User: The target is the RsbT co-antagonist protein RsbRD N-terminal domain-containing protein from a Deltaproteobacteria bacterium.

Target sequence: MEDLVINELTAIKTMVIRWKEAYLRDAPLDGGGEFLVEEFREEVTSYVVPYVRRLFENKYLNEAEVSDFLGSCYLQVEELQNALEELEHSWLRIVDKG

Starting antibody Fv, numbered sequentially along each chain: VH: QVQLVQSGAEVKKPGSSVKVSCKASGGSSSSFPISWVRQAPGQGLEWMGGILIMFGLANYAQKFQGRVTITADESTSTAYMELSSLRSEDTAVYYCARRAKRTRRNQQGRGRALAIWGQGTTVTVSS VL: QSALTQPASVSASPGQSITISCTGTSSDIDDWNIISWYQQHPGKAPKLLIFDVSKRPSGVSHRFSGSKSGNTASLTISGLQAEDEADYYCSSRGDDGSYVFGTGTKVTVL

Expert: Every structure and binding effect here is a computational prediction, with no laboratory measurement behind it.

User: With H: and L: marking the antibody's heavy and light chains, and target residues unprefixed, is H:L52M + H:R99K + H:K101R + H:R104K a stronger or weaker candidate?

Expert: Stronger, by prediction, so it becomes the reference. In CDR-H3, H:R101 keeps the salt bridge to D26, adds one to E39 and touches L36, perhaps because arginine's broad charged tip can span neighboring acids. H:K99 retains E43 but loses E42, H:K104 gives up D30, and the unedited H:R102 loses its bridges. In CDR-H2, H:M52 keeps W19 but leaves M15. No single edit can take the credit.

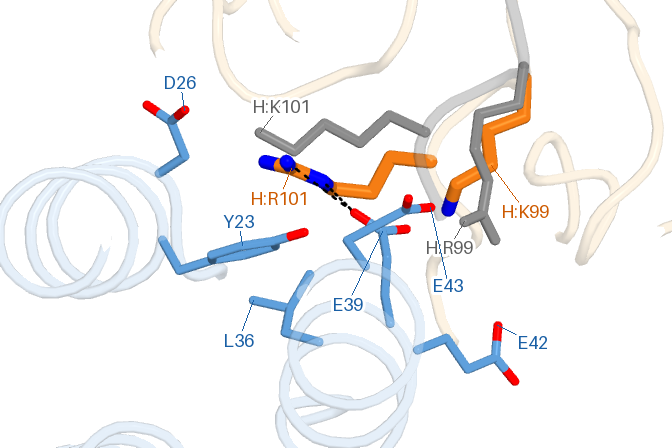
H:K101R and H:R99K near target D26, L36, E39 and E43, with old side chains gray, new ones orange and target residues blue. Here and below, any dashes link polar atoms that lie close in one sampled model; some don't hold up in repeat predictions, and the text doesn't count them.

User: Would you keep or drop H:R112K + L:D96A?

Expert: Drop it; predicted binding suffers. H:K112 still pairs with E42, and L:A96 in CDR-L3 rests against P50, which the aspartate only grazed. Nearby, L:R93 switches from E43 to E42. These contacts don't clearly explain the decline.

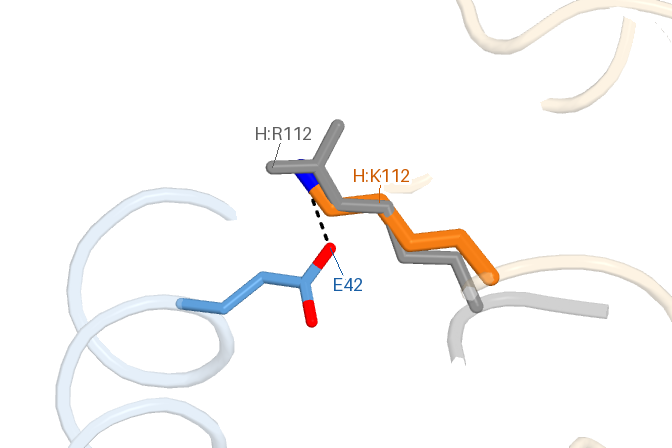
H:R112K beside target E42.

User: After H:A58F, does predicted binding go down?

Expert: Yes, sharply, so the reference stays. Neither side chain at this CDR-H2 position holds a steady target contact, but H:F55 loses V16 and V48, and H:N59 loses Y47. The bulky ring probably disturbs the loop that presents them.

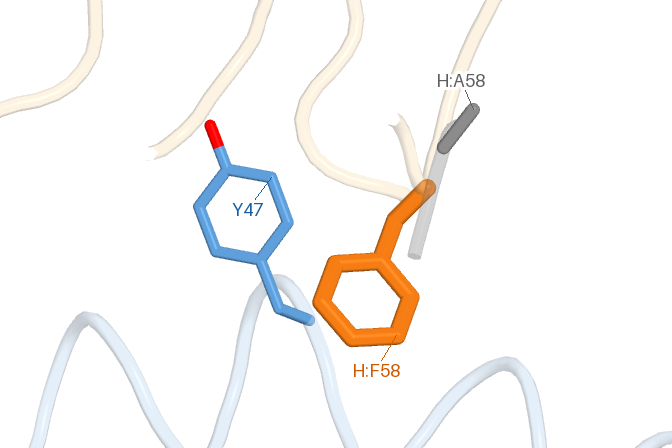
H:A58F with target Y47.

User: Is L:D95N a stronger or weaker candidate?

Expert: Neither; it is predicted to be about equivalent, and the reference is unchanged. The aspartate's backbone hydrogen bond to S46 gives way to a faint touch on T45 and S46. Neither that bond nor the charge seems essential.

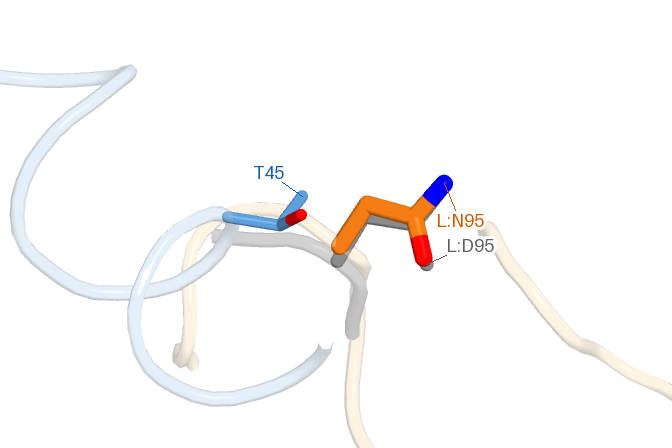
L:D95N beside target T45.

User: Do we keep or drop H:P33A + L:R93K?

Expert: Keep it as the new reference; modelled binding improves. L:K93 trades the arginine's salt bridge with E43 for one with E42 and hydrogen-bonds to S46. In CDR-H1, H:A33 stays against Y47 but leaves E43, which H:M52 now touches. H:S29 and H:S31 gain hydrogen bonds to D26. Removing proline may let the loop settle, though the edits aren't tested separately.

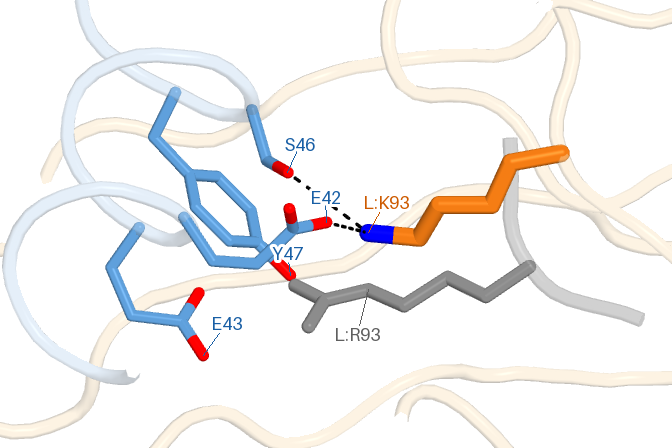
L:R93K among target E42, E43, S46 and Y47.

User: Does H:L57I lower predicted binding?

Expert: No, it stays about level, and the reference keeps leucine. Isoleucine retains Y51 and adds I12, while H:F55 loses V16. One hydrophobic contact may simply offset the other.

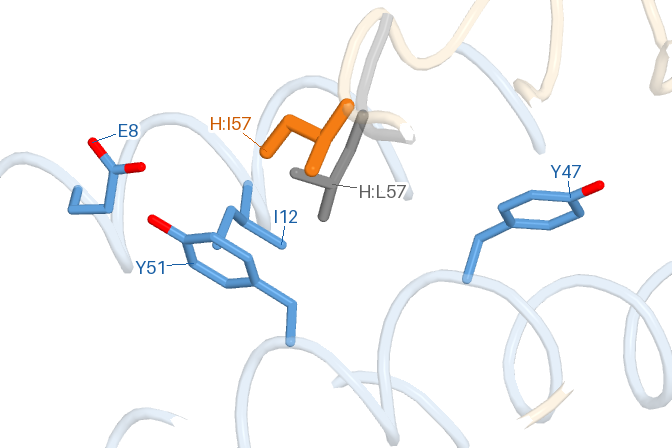
H:L57I near target I12, Y47 and Y51.

User: Would H:A33Y + H:I51W be stronger or weaker?

Expert: Much weaker in the predictions, so it is set aside. H:Y33 touches Y47 as alanine did, while H:W51 loses isoleucine's light contact with it. The antibody shifts, and despite new CDR-H3 salt bridges, H:S31 loses D26 and H:M52 loses E43. There may be too little room for these rings together.

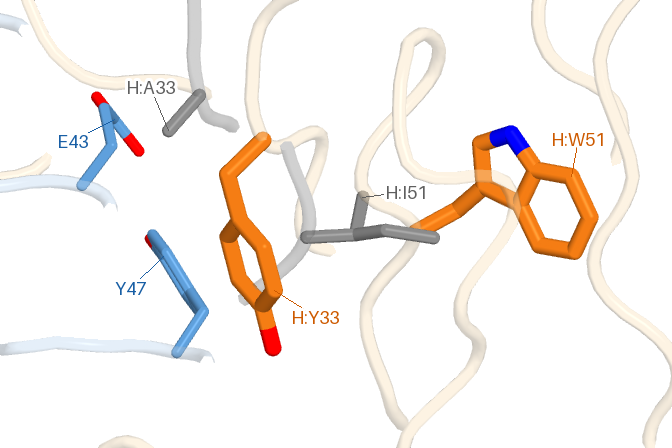
H:A33Y and H:I51W near target E43 and Y47.

User: Keep or drop H:S31I?

Expert: Keep it; predicted binding improves, making it the reference. Serine touched Y23 and hydrogen-bonded to D26. Isoleucine gives up that bond but lies against both A22 and Y23, and H:L57 gains Y47. Covering this nonpolar stretch of helix seems worth more than the polar contact.

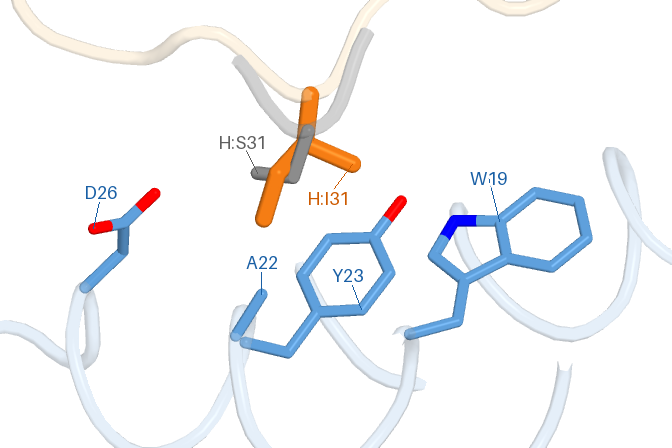
H:S31I beside target W19, A22, Y23 and D26.

User: With H:S29R + H:K104H, does predicted binding fall?

Expert: Yes, so the reference stands. H:R29 replaces serine's hydrogen bond to D26 with a salt bridge. But H:H104 loses lysine's hold on the D30 backbone and G31, while H:R101 loses L36 and H:R102 loses E38. The shorter, mostly neutral histidine may loosen CDR-H3, though either edit could be responsible.

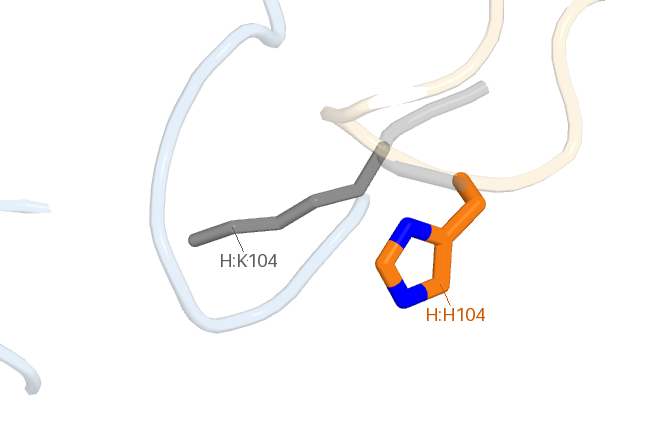
H:K104H, with the old binder overlaid on the new pose and no target residue close enough to draw.

User: Is H:F55G a stronger or weaker candidate?

Expert: Far stronger, the predictions say, and it becomes the reference. Phenylalanine lay against M15, R18 and W19, whereas glycine only brushes M15 and R18. Its neighbors gain, though: H:M54 contacts R18 and forms a backbone hydrogen bond to W19, and H:I31 reaches W19. The ring may have held them away, or glycine may allow a better turn in CDR-H2.

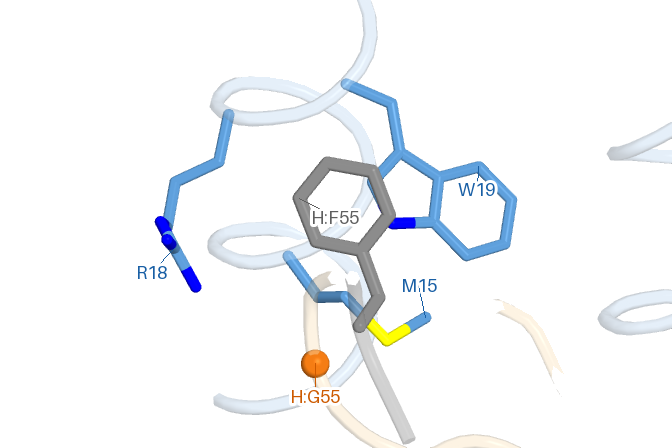
H:F55G beside target M15, R18 and W19.

User: Would you keep H:G55R + H:R102I or drop it?

Expert: Drop it; computed binding suffers. H:R55 makes only the faint contacts glycine made, and brings a positive charge near R18. H:L57 loses Y47 and V48. H:I102 keeps F35 but cannot form arginine's salt bridge to E38. Either edit could contribute.

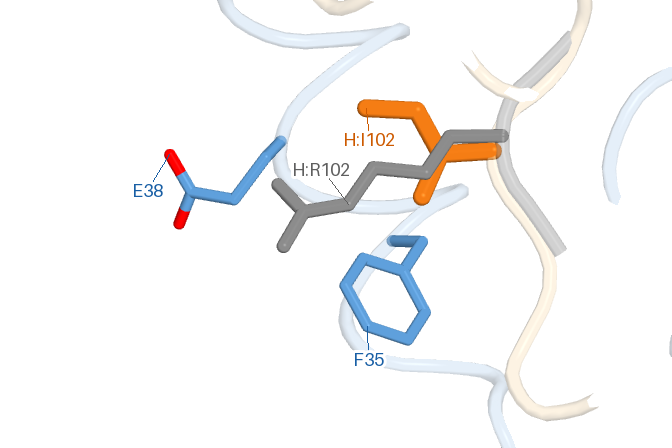
H:R102I beside target F35 and E38.

User: Does predicted binding decline after H:S29G + H:I31W + H:L57Y + L:D95L?

Expert: Yes, steeply, and none of it carries forward. H:G29 loses the hydrogen bond to D26, and H:W31 keeps A22 and Y23 but loses W19. H:Y57 holds I12 and Y51 while giving up leucine's M15, Y47 and V48. L:L95 merely skims R53. The larger aromatics seem to fit these hydrophobic patches less well, though their effects aren't separated.

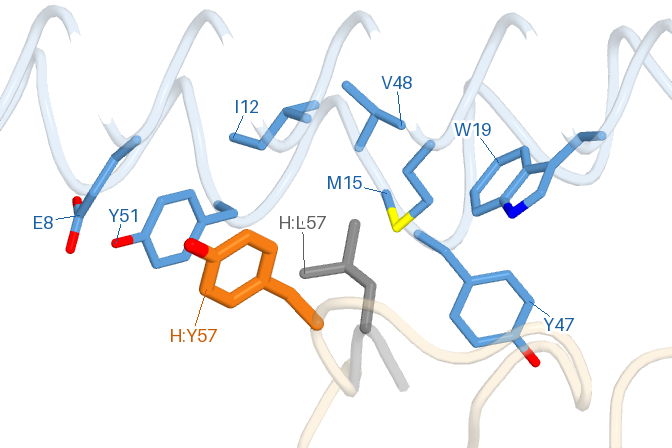
H:L57Y among target I12, M15, Y47, V48 and Y51.

User: Is H:G55Y stronger or weaker?

Expert: Weaker, by prediction, so glycine stays. Tyrosine finds no steady contact, not even glycine's light touch on M15 and R18. H:L57 again loses Y47 and V48, suggesting that bulk at H:55 unseats this neighbor.

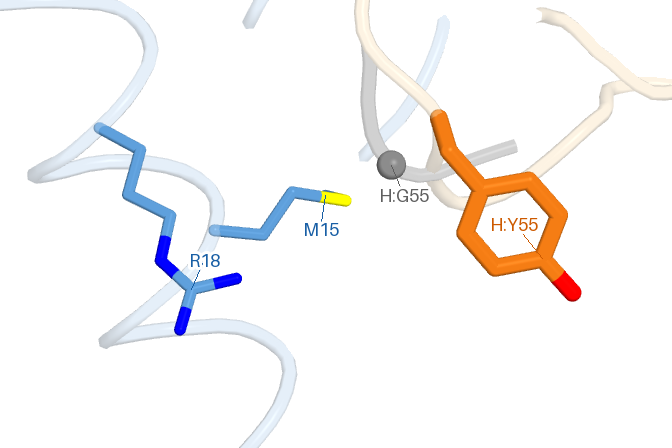
H:G55Y near target M15 and R18.

User: Keep or drop H:L57V + H:T103P + H:R112K + L:G97K?

Expert: Drop it; expected binding weakens. H:V57 retains I12 and Y51 but loses M15, Y47 and V48, plausibly because valine is shorter. H:K112 keeps the E42 bridge, while H:P103 and L:K97 lose faint contacts with F35 and S46, respectively. H:M54's bond to W19 also disappears, so the cost may be shared.

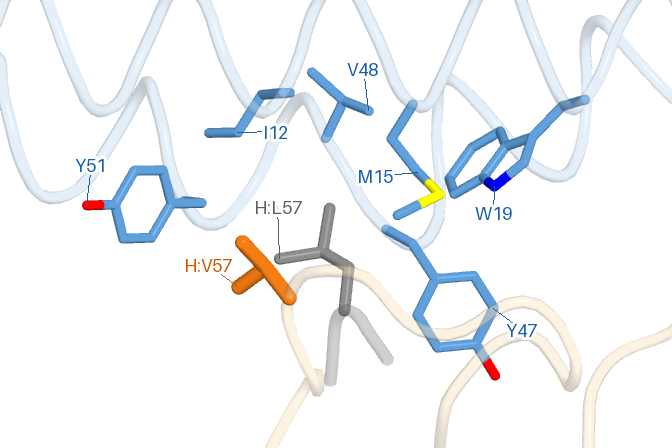
H:L57V among target I12, M15, Y47, V48 and Y51.

User: Following H:S29G + H:I51W + H:G55A + H:L57I, is predicted binding lower?

Expert: Yes, far lower, so the reference holds. H:G29 loses D26, and H:W51 rests against Y47 without the former backbone hydrogen bond. H:A55 touches A11 and M15, while H:I57 retains only Y51 of leucine's partners and adds E8. The pose moves, pulling H:I31 and H:M52 off W19. Both variants containing H:I51W shift, which makes it a suspect, though it is never tested alone.

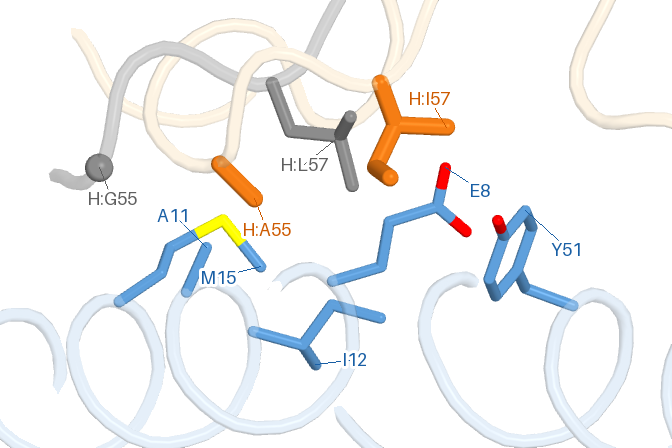
H:L57I and H:G55A near target E8, A11, M15 and Y51, with the old binder overlaid on the new pose.

User: Would H:A58L + H:K99I + L:K93N + L:G97R be stronger or weaker?

Expert: Much weaker in the model, so it is discarded. H:I99 loses the salt bridge to E43, and L:N93 loses both E42 and S46. H:I99 and L:R97 meet Y47 instead, H:L58 has no steady contact, and the antibody repositions. Removing positive charges opposite these glutamates is a likely cost, as is enlarging H:58 again.

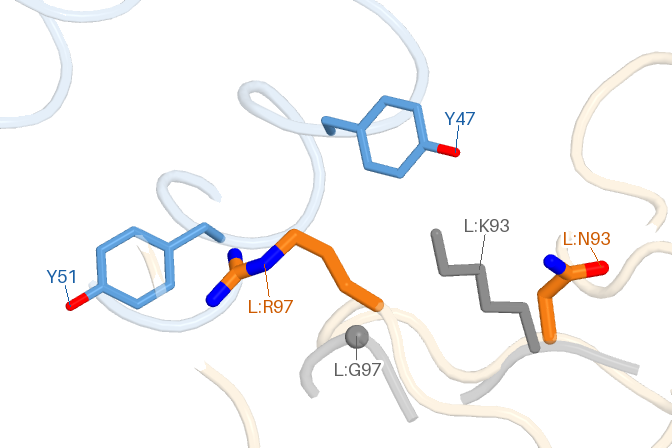
L:G97R and L:K93N with target Y47 and Y51, the old binder overlaid on the new pose.

User: Would you keep or drop H:R102A + H:K104R?

Expert: Either way; predicted binding hardly shifts, so the reference remains. H:A102 keeps F35 but loses the E38 bridge. H:R104 gives up the D30 backbone bond, stays by G31 and G32, and gains F35 plus salt bridges to E34 and E88. The gains and losses may cancel.

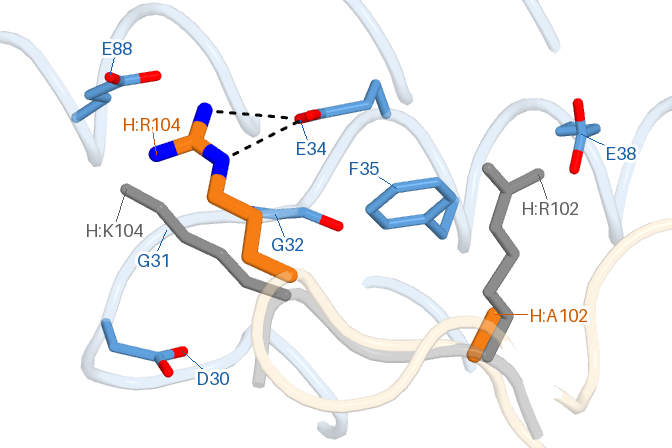
H:K104R and H:R102A near target D30, G31, G32, E34, F35, E38 and E88.

User: Does H:I31S + H:M52L + H:G55F + L:K93R reduce predicted binding?

Expert: Yes, greatly, so these returns to starting residues are dropped. H:S31 loses A22 and Y23, L:R93 keeps S46 but loses E42, and H:L52 matches methionine's contacts. H:F55 again covers M15, R18 and W19, while H:M54 loses R18 and its bond to W19. This agrees with the single edits at H:31 and H:55.

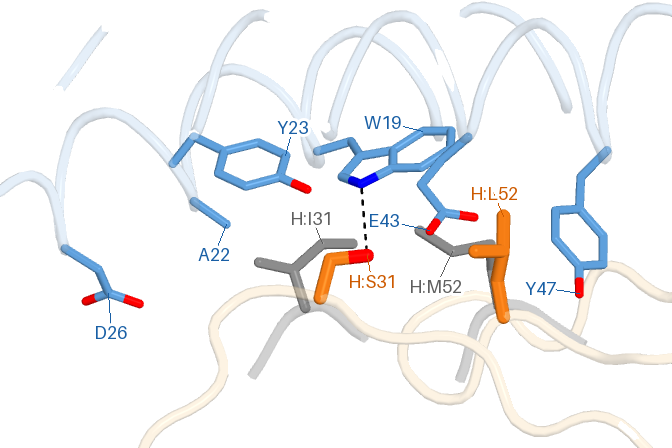
H:M52L and H:I31S near target W19, A22, Y23, E43 and Y47.

User: Which design is best overall, and what does this target want?

Expert: The best is the reference established by H:F55G. It carries H:S31I + H:P33A + H:L52M + H:F55G + H:R99K + H:K101R + H:R104K + L:R93K, with a confidently modelled interface and far better predicted binding than the start.

Its sequence: VH: QVQLVQSGAEVKKPGSSVKVSCKASGGSSSIFAISWVRQAPGQGLEWMGGIMIMGGLANYAQKFQGRVTITADESTSTAYMELSSLRSEDTAVYYCARKARRTKRNQQGRGRALAIWGQGTTVTVSS VL: QSALTQPASVSASPGQSITISCTGTSSDIDDWNIISWYQQHPGKAPKLLIFDVSKRPSGVSHRFSGSKSGNTASLTISGLQAEDEADYYCSSKGDDGSYVFGTGTKVTVL

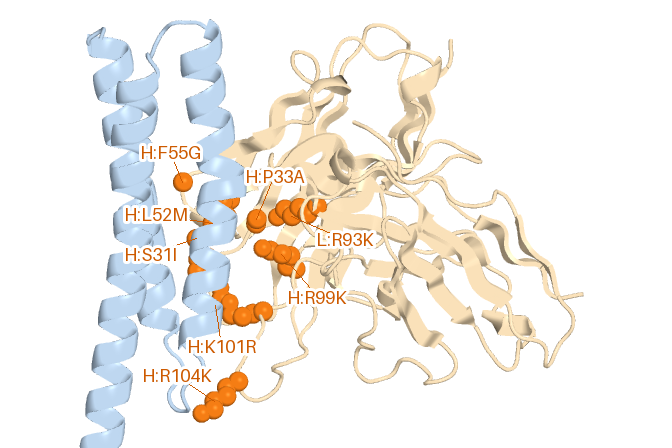
The whole final complex, with the target pale blue, the binder pale orange and side chains that differ from the start as orange spheres.

The predictions favor aliphatic side chains on the target's hydrophobic helix faces: H:I31 against W19, A22 and Y23, H:M52 and H:M54 around W19, and H:L57 across I12, M15, Y47, V48 and Y51. Glycine at H:55 appears to let these neighbors settle, and its edit gives the largest gain traceable to one position.

Opposite the acidic surface, they favor positive charge: H:K99 for E43, H:R101 for D26 and E39, and H:R112 and L:K93 for E42. H:104 appears to accept lysine or arginine, and H:102's charge can go, at least alongside H:R104. Small polar H:S29 supplies a hydrogen bond to D26.

They disfavor bulk at H:55 and H:58 and, on evidence from combined edits only, large aromatics at H:31, H:33, H:51 and H:57 or neutral replacements at H:99 and L:93. A larger side chain is a poor trade here when it displaces its neighbors.